# Side-chain substitutions in a nanobody against a CBS domain-containing protein

The surface this nanobody covers on its target, a CBS domain-containing protein, combines a short helix near the N terminus with neighbouring loops and strands. Hydrophobic side chains lie there among charged groups and exposed backbone, so a binder has both shape and polarity to match.

Target sequence: MEDVFVARLMSTTLHTVTPDTLVEDAAQLILDNNISSVIVVDEDNRLEGILTTTDFVDIVAKSQPKAQTTVERYMTTDVITAGAQDSILSVAESMTEHGFHHMPVVDEEEGVIGMIATSDLAAYLSQTGQLARS

Starting nanobody sequence: EVQLLESGGGEVQPGGSLRLSCAASGSTIRNKFMSWYRQAPGKQREWVSTILVESYIEYAESVKGRFTISRDNAKNTLYLQMSSLRAEDTAVYYCARSENWLGPDDGGADYWGQGTLVTVKP

A model of the two together, with the target as the first chain:
């Protein structure tokens, strides 16, 4: 895999929630947008955490049925992030080393600017493989 | 709907400077890939520069050090400051916006302006 900047493959359509968002609303956002994670941000677009579809196993297992609970209770707060000019290889190494499939992309001035996931890497490799087969 | 309108083109002497503007309407340019392309007479359109955020700016090798891309999110406007202009910079310059930008060899964009002509006189 050649050196490709994170910004070139990341999703710039952000799906964010706040820490006090109900997990049912976050789940609905995930379903409505056919995504696998939401980014949790504060009022200044600064990263607070990430909630993924996998986290809902834990929510179902530990929440009382029909109890209202918030994203901050179940979100991952120790989030490994990427910068826009990081290489895709660096992202792949981080995902493999730490077992994560989603990395928010953050900028010092703008806050969260994107999300990169293993599905973005897979889509890139599939597209590159098609061009290579010509 | 997104519309892009370039301005600032004109005639300039070699070594001179020009500043191009691209006024966007219909949606914000904030956190969107905004690019400049150019097309010289008889040549294919070529990529010049792309900005996403201040920490992510790329330039074509032929303009690096001479051109500066910037944006003003409040005015929804993209700029290209061109200095040390040469005859080979003569072209129609196009503003472009992309939801995804895969790099210099990705010759496409989702939205294009109509272009503004820059002529560097010999």
């Amino acid at each position: 895999m050649e050196d490709v900047f994170v910004a070139r493959l990341m999703s710039t359509t952000l799906h964010t929630v706040t820490p006090d968002t109900l997990v049912e609303d976050a789940a609905q956002l995930i379903l409505d947008n056919n995504i696998s994670s939401v980014i949790v941000v504060d009022e200044d677009n600064r990263l607070e955490g990430i909630l993924t579809t996998t986290d809902f196993v834990d929510i179902v297992a530990k929440s009382q049925p029909k109890a209202q609970t918030t994203v901050e209770r179940y979100m991952t707060t120790d989030v490994i992030t990427a910068g826009a000019q990081d290489s895709i290889l660096s992202v792949a190494e981080s995902m493999t080393e730490h077992g994560f499939h989603h990395m928010p992309v953050v900028d010092e001035e703008e806050g969260v600017i994107g999300m990169i996931a293993t599905s973005d890497l897979a889509a890139y490799l599939s597209q590159t493989g098609q061009l290579a087969r010509s | 709907e997104v519309q892009l309108l370039e301005s600032g083109g004109g005639e300039v002497q070699p070594g001179g400077s020009l500043r191009l503007s691209c006024a966007a309407s219909g949606s914000t340019i904030r956190n969107k890939f905004m690019s400049w392309y150019r097309q010289a007479p008889g040549k294919q359109r070529e990529w010049v520069s792309t900005i996403l955020v201040e920490s992510y700016i790329e330039y074509a090798e032929s303009v690096k050090g001479r051109f500066t891309i910037s944006r003003d999110n409040a005015k929804n406007t993209l700029y290209l400051q061109m200095s040390s202009l040469r005859a080979e910079d003569t072209a129609v310059y196009y503003c472009a916006r992309s939801e995804n930008w895969l790099g210099p060899d990705d010759g496409g964009a989702d939205y294009w302006g109509q272009g503004t002509l820059v002529t560097v006189k010999p």

Numbering runs sequentially along each chain, without an antibody numbering scheme. However reasonable they look, all the structures and binding effects described here are computed, not measured.

In the starting model, CDR2 supplies much of the interface. Binder Y56 lies against target F5, A7, A84 and Q85, binder E58 pairs with target R8, and binder V53 rests on target D107, E110 and I113. From CDR1, R30 forms a salt bridge with target E110 and F33 meets target A7. From CDR3, E99 and W101 reach target T12 and R8, respectively. Each candidate is made from, and compared with, the baseline, meaning the best design so far.

## L52V

Shortening L52 in CDR2 to valine leaves predicted affinity about the same. The leucine only grazes target A7, M10 and I113, whereas the valine settles against M10. Elsewhere, binder N31 meets target E110, binder K32 hydrogen-bonds to the backbone of target T12, and binder F33 reaches target M10, while binder E58 leaves target F5. The added contacts bring no clear advantage, and the starting design remains the baseline.

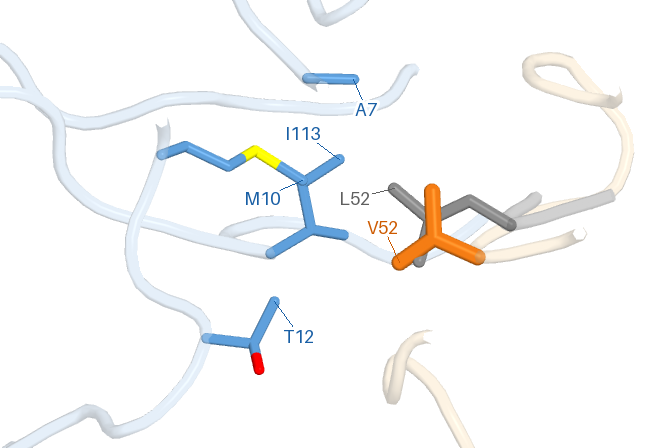
L52V beside target A7, M10, T12 and I113, with the old side chain in gray, the new one in orange and target residues in blue. The close-ups each come from a single predicted structure, whose polar contacts are dashed; the text follows the consensus of the predictions, so the two can differ.

## N100M

With N100M in CDR3, predicted affinity is essentially unchanged. The asparagine brushes target M10, and the methionine is just as loosely in touch with target R8. The backbone of binder E99 also loses its hydrogen bond to target T12. The longer, hydrophobic side chain apparently finds nowhere to bury itself, and it is not kept.

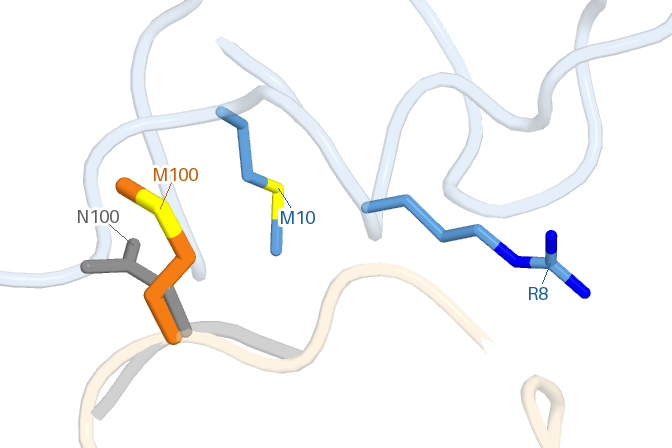
N100M with target R8 and M10.

## Y56F

Predicted affinity decreases when Y56 in CDR2 becomes phenylalanine. The tyrosine packs against target F5, A7, A84 and Q85 and hydrogen-bonds to target R8. Phenylalanine retains the ring and lacks only the hydroxyl, which suggests that this polar group helps here. The candidate cannot be placed reliably on the target, so its own contacts are unknown.

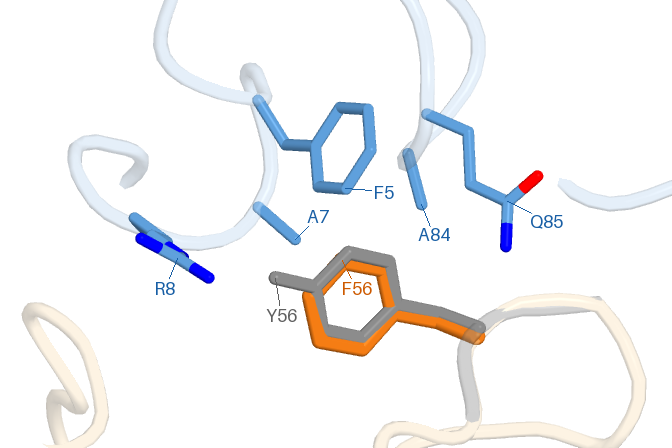
Y56F among target F5, A7, R8, A84 and Q85.

## S55G

The CDR2 substitution S55G makes little difference to predicted affinity. Serine hydrogen-bonds to target D107 through its side chain and to target Q85 through its backbone, and glycine keeps only the backbone bond. The side-chain bond may be worth little, as is common where water competes for the same groups. The baseline keeps serine.

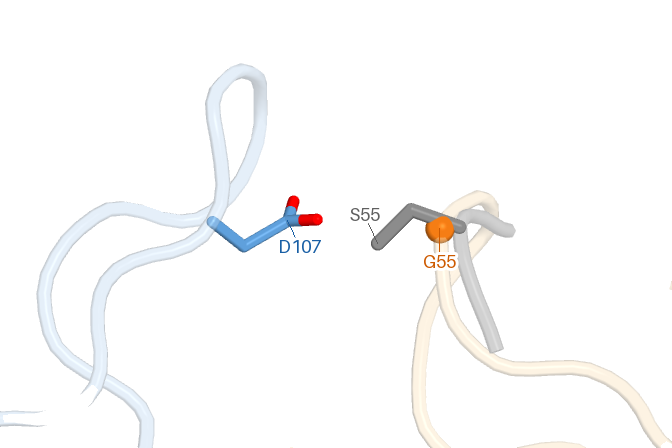
S55G next to target D107.

## L52G

Replacing L52 with glycine decreases predicted affinity sharply. Although the leucine has only glancing contact with target A7, M10 and I113, the model finds no dependable binding arrangement without it. Since valine is tolerated, a reasonable inference is that this position needs some hydrophobic bulk, perhaps to hold CDR2 in shape.

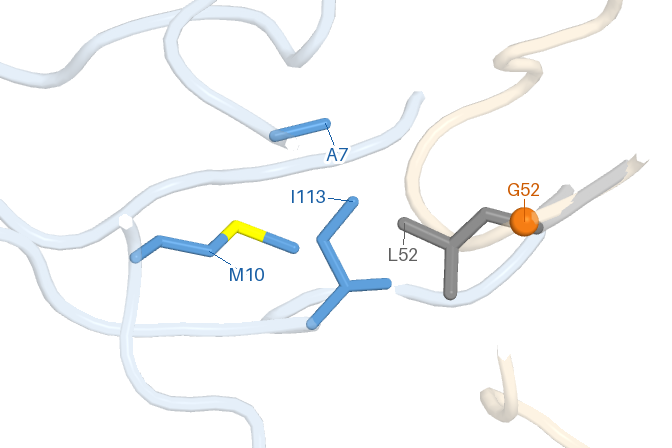
L52G laid onto the baseline's pose, near target A7, M10 and I113.

## F33M

Predicted affinity holds roughly steady for F33M in CDR1. Methionine lies against target A7 as phenylalanine does, although the hydrogen bond from the backbone of binder E99 to target T12 disappears. A large, flexible hydrophobic group seems able to stand in for the ring, but it offers no gain and F33 stays.

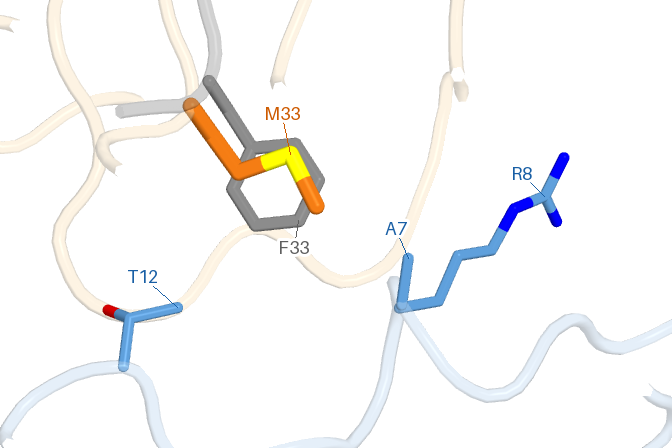
F33M with target A7, R8 and T12.

## I29L

Exchanging I29 in CDR1 for leucine has no appreciable effect on predicted affinity. Neither residue makes lasting contact with the target. The two are isomers of similar hydrophobicity, so they probably serve the loop about equally well. The substitution is not carried forward.

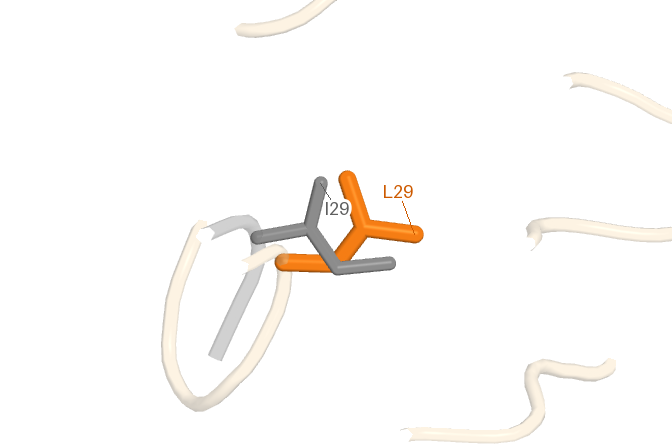
I29L, with no target residue close enough to be drawn.

## E58D

E58D in CDR2 brings a large decrease in predicted affinity. The glutamate leans on target F5 and forms a salt bridge with target R8, while the aspartate candidate has no trustworthy placement. Aspartate carries the same charge on a side chain one methylene shorter, so reach or geometry is the likely difficulty. A chemically conservative substitution can still be disruptive.

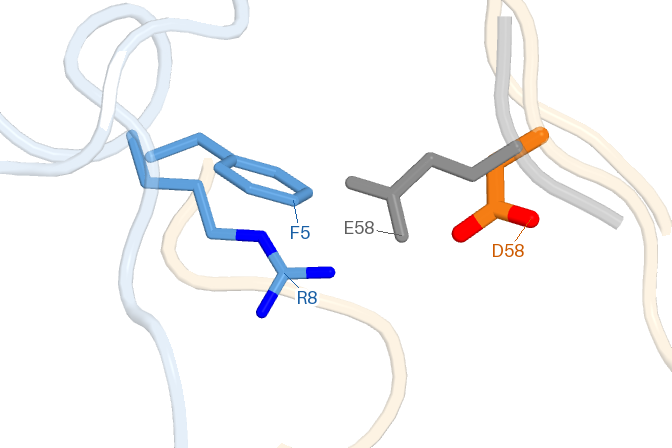
E58D beside target F5 and R8.

## V53R

When arginine replaces V53 in CDR2, predicted affinity decreases steeply. Valine fits against target D107, E110 and I113. The two acids might seem to invite a positive charge, yet the arginine candidate yields no convincing complex. The site may accept a compact, nonpolar group more readily than a long, charged one.

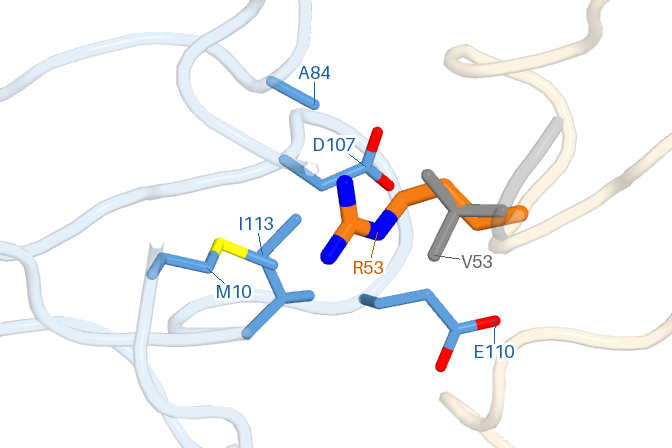
V53R laid onto the baseline's pose, with target M10, A84, D107, E110 and I113.

## Y56P

Proline in place of Y56 greatly decreases predicted affinity. It removes the ring that covers target F5, A7, A84 and Q85, along with the hydroxyl that bonds to target R8, and the binder's position becomes uncertain. Proline also restricts the backbone, which could add loop distortion to the lost packing.

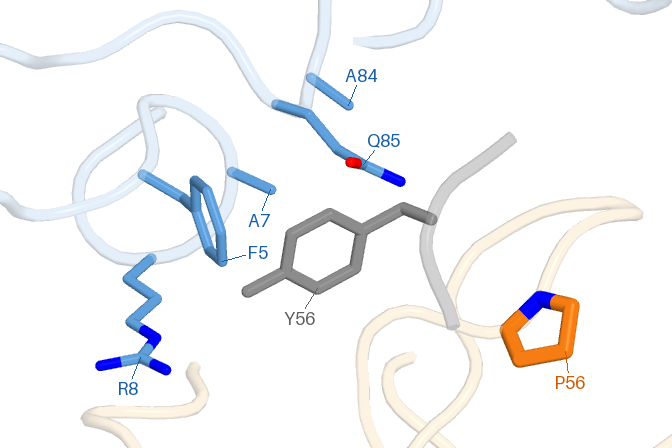
Y56P laid onto the baseline's pose, among target F5, A7, R8, A84 and Q85.

## Y56E

For Y56E, the decrease in predicted affinity is large. Glutamate could in principle pair with target R8, the tyrosine's hydrogen-bond partner, but no reliable complex emerges. A carboxylate is probably a poor replacement for an aromatic ring against the nonpolar target residues F5, A7 and A84.

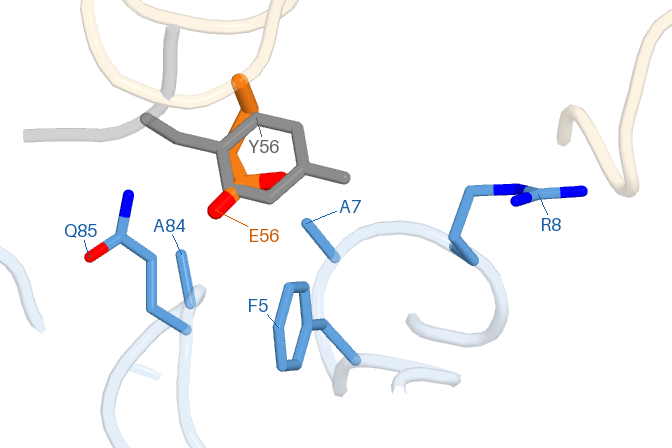
Y56E with target F5, A7, R8, A84 and Q85.

## Y56K

Putting lysine at binder position 56 decreases predicted affinity by a wide margin. The model cannot settle on a placement, but in the tyrosine's site lysine would bring a positive charge near target R8 and offer no flat face to target F5. Both charges and proline fare worse than phenylalanine, which points to aromatic packing as an important part of this position's role.

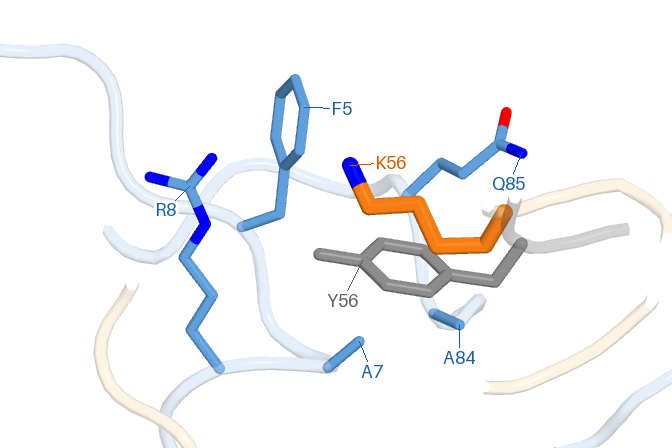
Y56K with target F5, A7, R8, A84 and Q85.

## W101Y

Predicted affinity increases with W101Y in CDR3. Tryptophan rests against target R8, and tyrosine preserves that contact while adding a hydrogen bond to the same residue. Arginine suits such a partner because it can both lie along a ring and donate hydrogen bonds.

Binder N31 and L52 also gain packing with target E110 and M10, respectively, and binder K32 bonds to the backbone of target T12, while binder E58 leaves target F5. Similar shifts accompany the neutral L52V candidate, so the tyrosine's own interaction is the likelier source of the gain. W101Y joins the baseline.

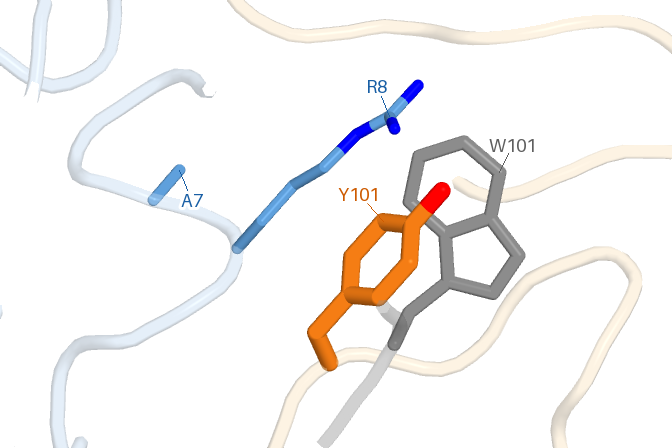
W101Y beside target A7 and R8.

## N100R

On the W101Y baseline, N100R increases predicted affinity. Asparagine only skims target M10 and S11. Arginine lies along S11, hydrogen-bonds to the backbone of target L9 and forms a salt bridge with target D120. Given the earlier indifference to methionine, the benefit plausibly comes from length combined with a charged, hydrogen-bonding tip.

There are trade-offs. Binder Y101 gains contact with target A7 but loses its hydrogen bond to target R8, and the salt bridges from binder E58 to target R8 and from binder R71 to target E110 disappear. Those bonds are evidently not indispensable in every setting. The baseline now carries N100R/W101Y.

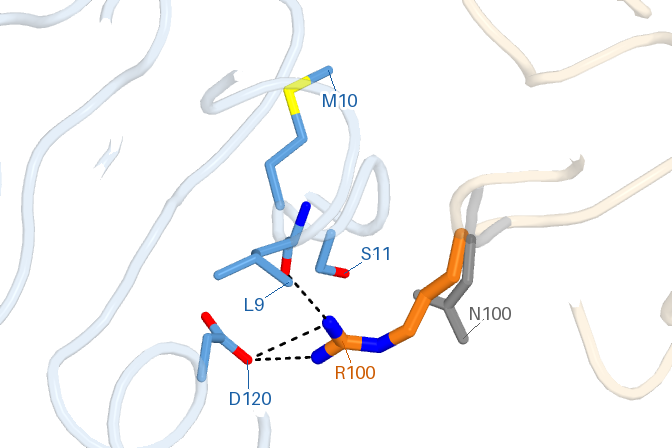
N100R with target L9, M10, S11 and D120.

## L52V on the N100R/W101Y baseline

In this background, L52V produces an increase in predicted affinity. Leucine and valine both sit against target M10, so the visible differences lie elsewhere. Binder E58 regains its salt bridge with target R8, while binder E99 loses a hydrogen bond to target T12 and binder Y101 leaves target A7.

The smaller side chain may let CDR2 seat more favorably, although the contacts do not establish this. The same substitution is neutral in the starting design, so its value depends on the surrounding sequence. The baseline becomes L52V/N100R/W101Y.

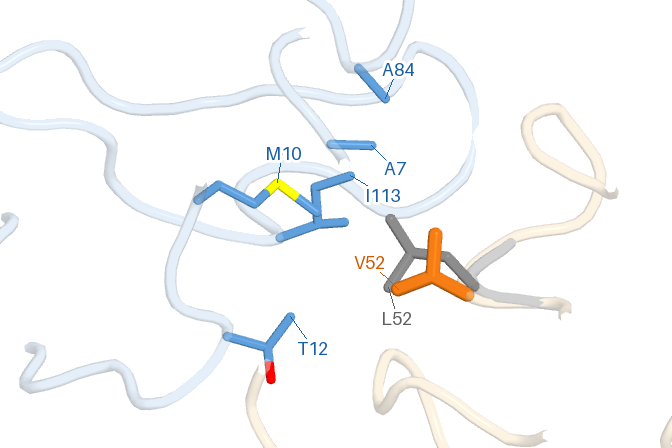
L52V with target A7, M10, T12, A84 and I113.

## F33V

Predicted affinity decreases strongly when F33 in CDR1 becomes valine. In this baseline the ring spans target A7, M10 and T12, and the valine candidate has no well-defined position on the target. Methionine is tolerated in the starting design, which suggests that size and reach matter more than aromaticity, though the backgrounds differ.

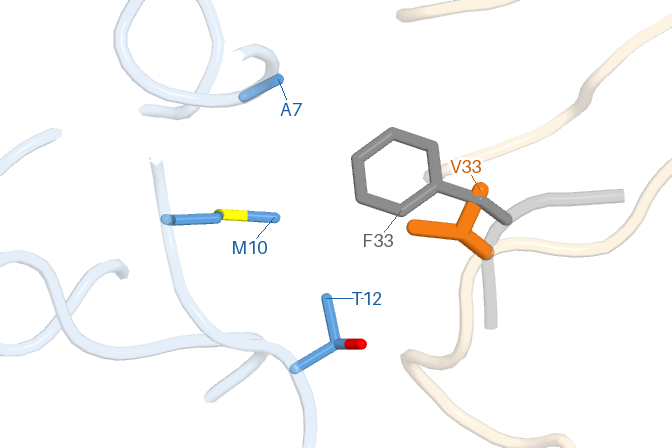
F33V near target A7, M10 and T12.

## V53N

The CDR2 candidate V53N shows a large decrease in predicted affinity. Where valine packs against target D107, E110 and I113, asparagine hardly reaches them. Binder E54 also comes close to target E110, bringing two negative charges together, and a hydrogen bond gained between binder E99 and target T12 does not compensate. Together with V53R, this suggests that close nonpolar packing matters here despite the acidic neighbours.

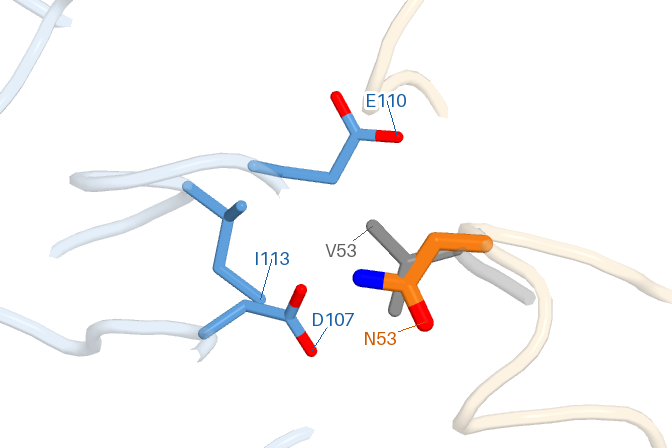
V53N beside target D107, E110 and I113.

## The resulting design and what this surface favors

The best design overall is L52V/N100R/W101Y. Its predicted affinity is far higher than that of the start, and its interface is modelled with confidence.

Final nanobody sequence: EVQLLESGGGEVQPGGSLRLSCAASGSTIRNKFMSWYRQAPGKQREWVSTIVVESYIEYAESVKGRFTISRDNAKNTLYLQMSSLRAEDTAVYYCARSERYLGPDDGGADYWGQGTLVTVKP

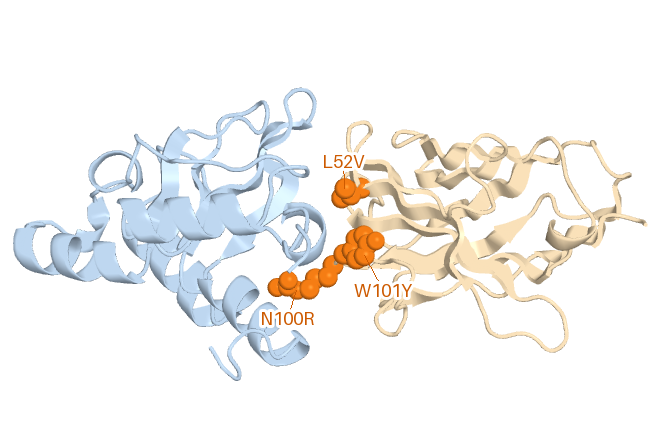
The whole final complex, with the target in pale blue, the binder in pale orange and the side chains of L52V/N100R/W101Y as orange spheres.

The predictions favor a binder that covers the target's nonpolar residues with side chains of the proper size. That means tyrosine at binder position 56 against target F5, A7, A84 and Q85, and a large hydrophobic residue at 33 across target A7, M10 and T12. Compact valines suit binder position 53, against target D107, E110 and I113, and position 52, against target M10, the latter being preferred once N100R/W101Y is present.

Around this core, they favor polar groups with enough reach. Binder R100 engages target D120 and the backbone of target L9, while binder E58 and Y101 both meet target R8. Tyrosine is preferred at binder positions 56 and 101, although neither retains its hydrogen bond to R8 in the final model. Binder R30 pairs with target E110, and binder K32 and E99 bond to target T12, but no substitution tests those positions.

Binder positions 29 and 55 tolerate the changes tried. The predictions argue against removing the side chain at 52, shrinking 33 to valine, shortening the acid at 58, replacing the tyrosine at 56, or placing a polar or charged residue at 53 simply because acids lie nearby.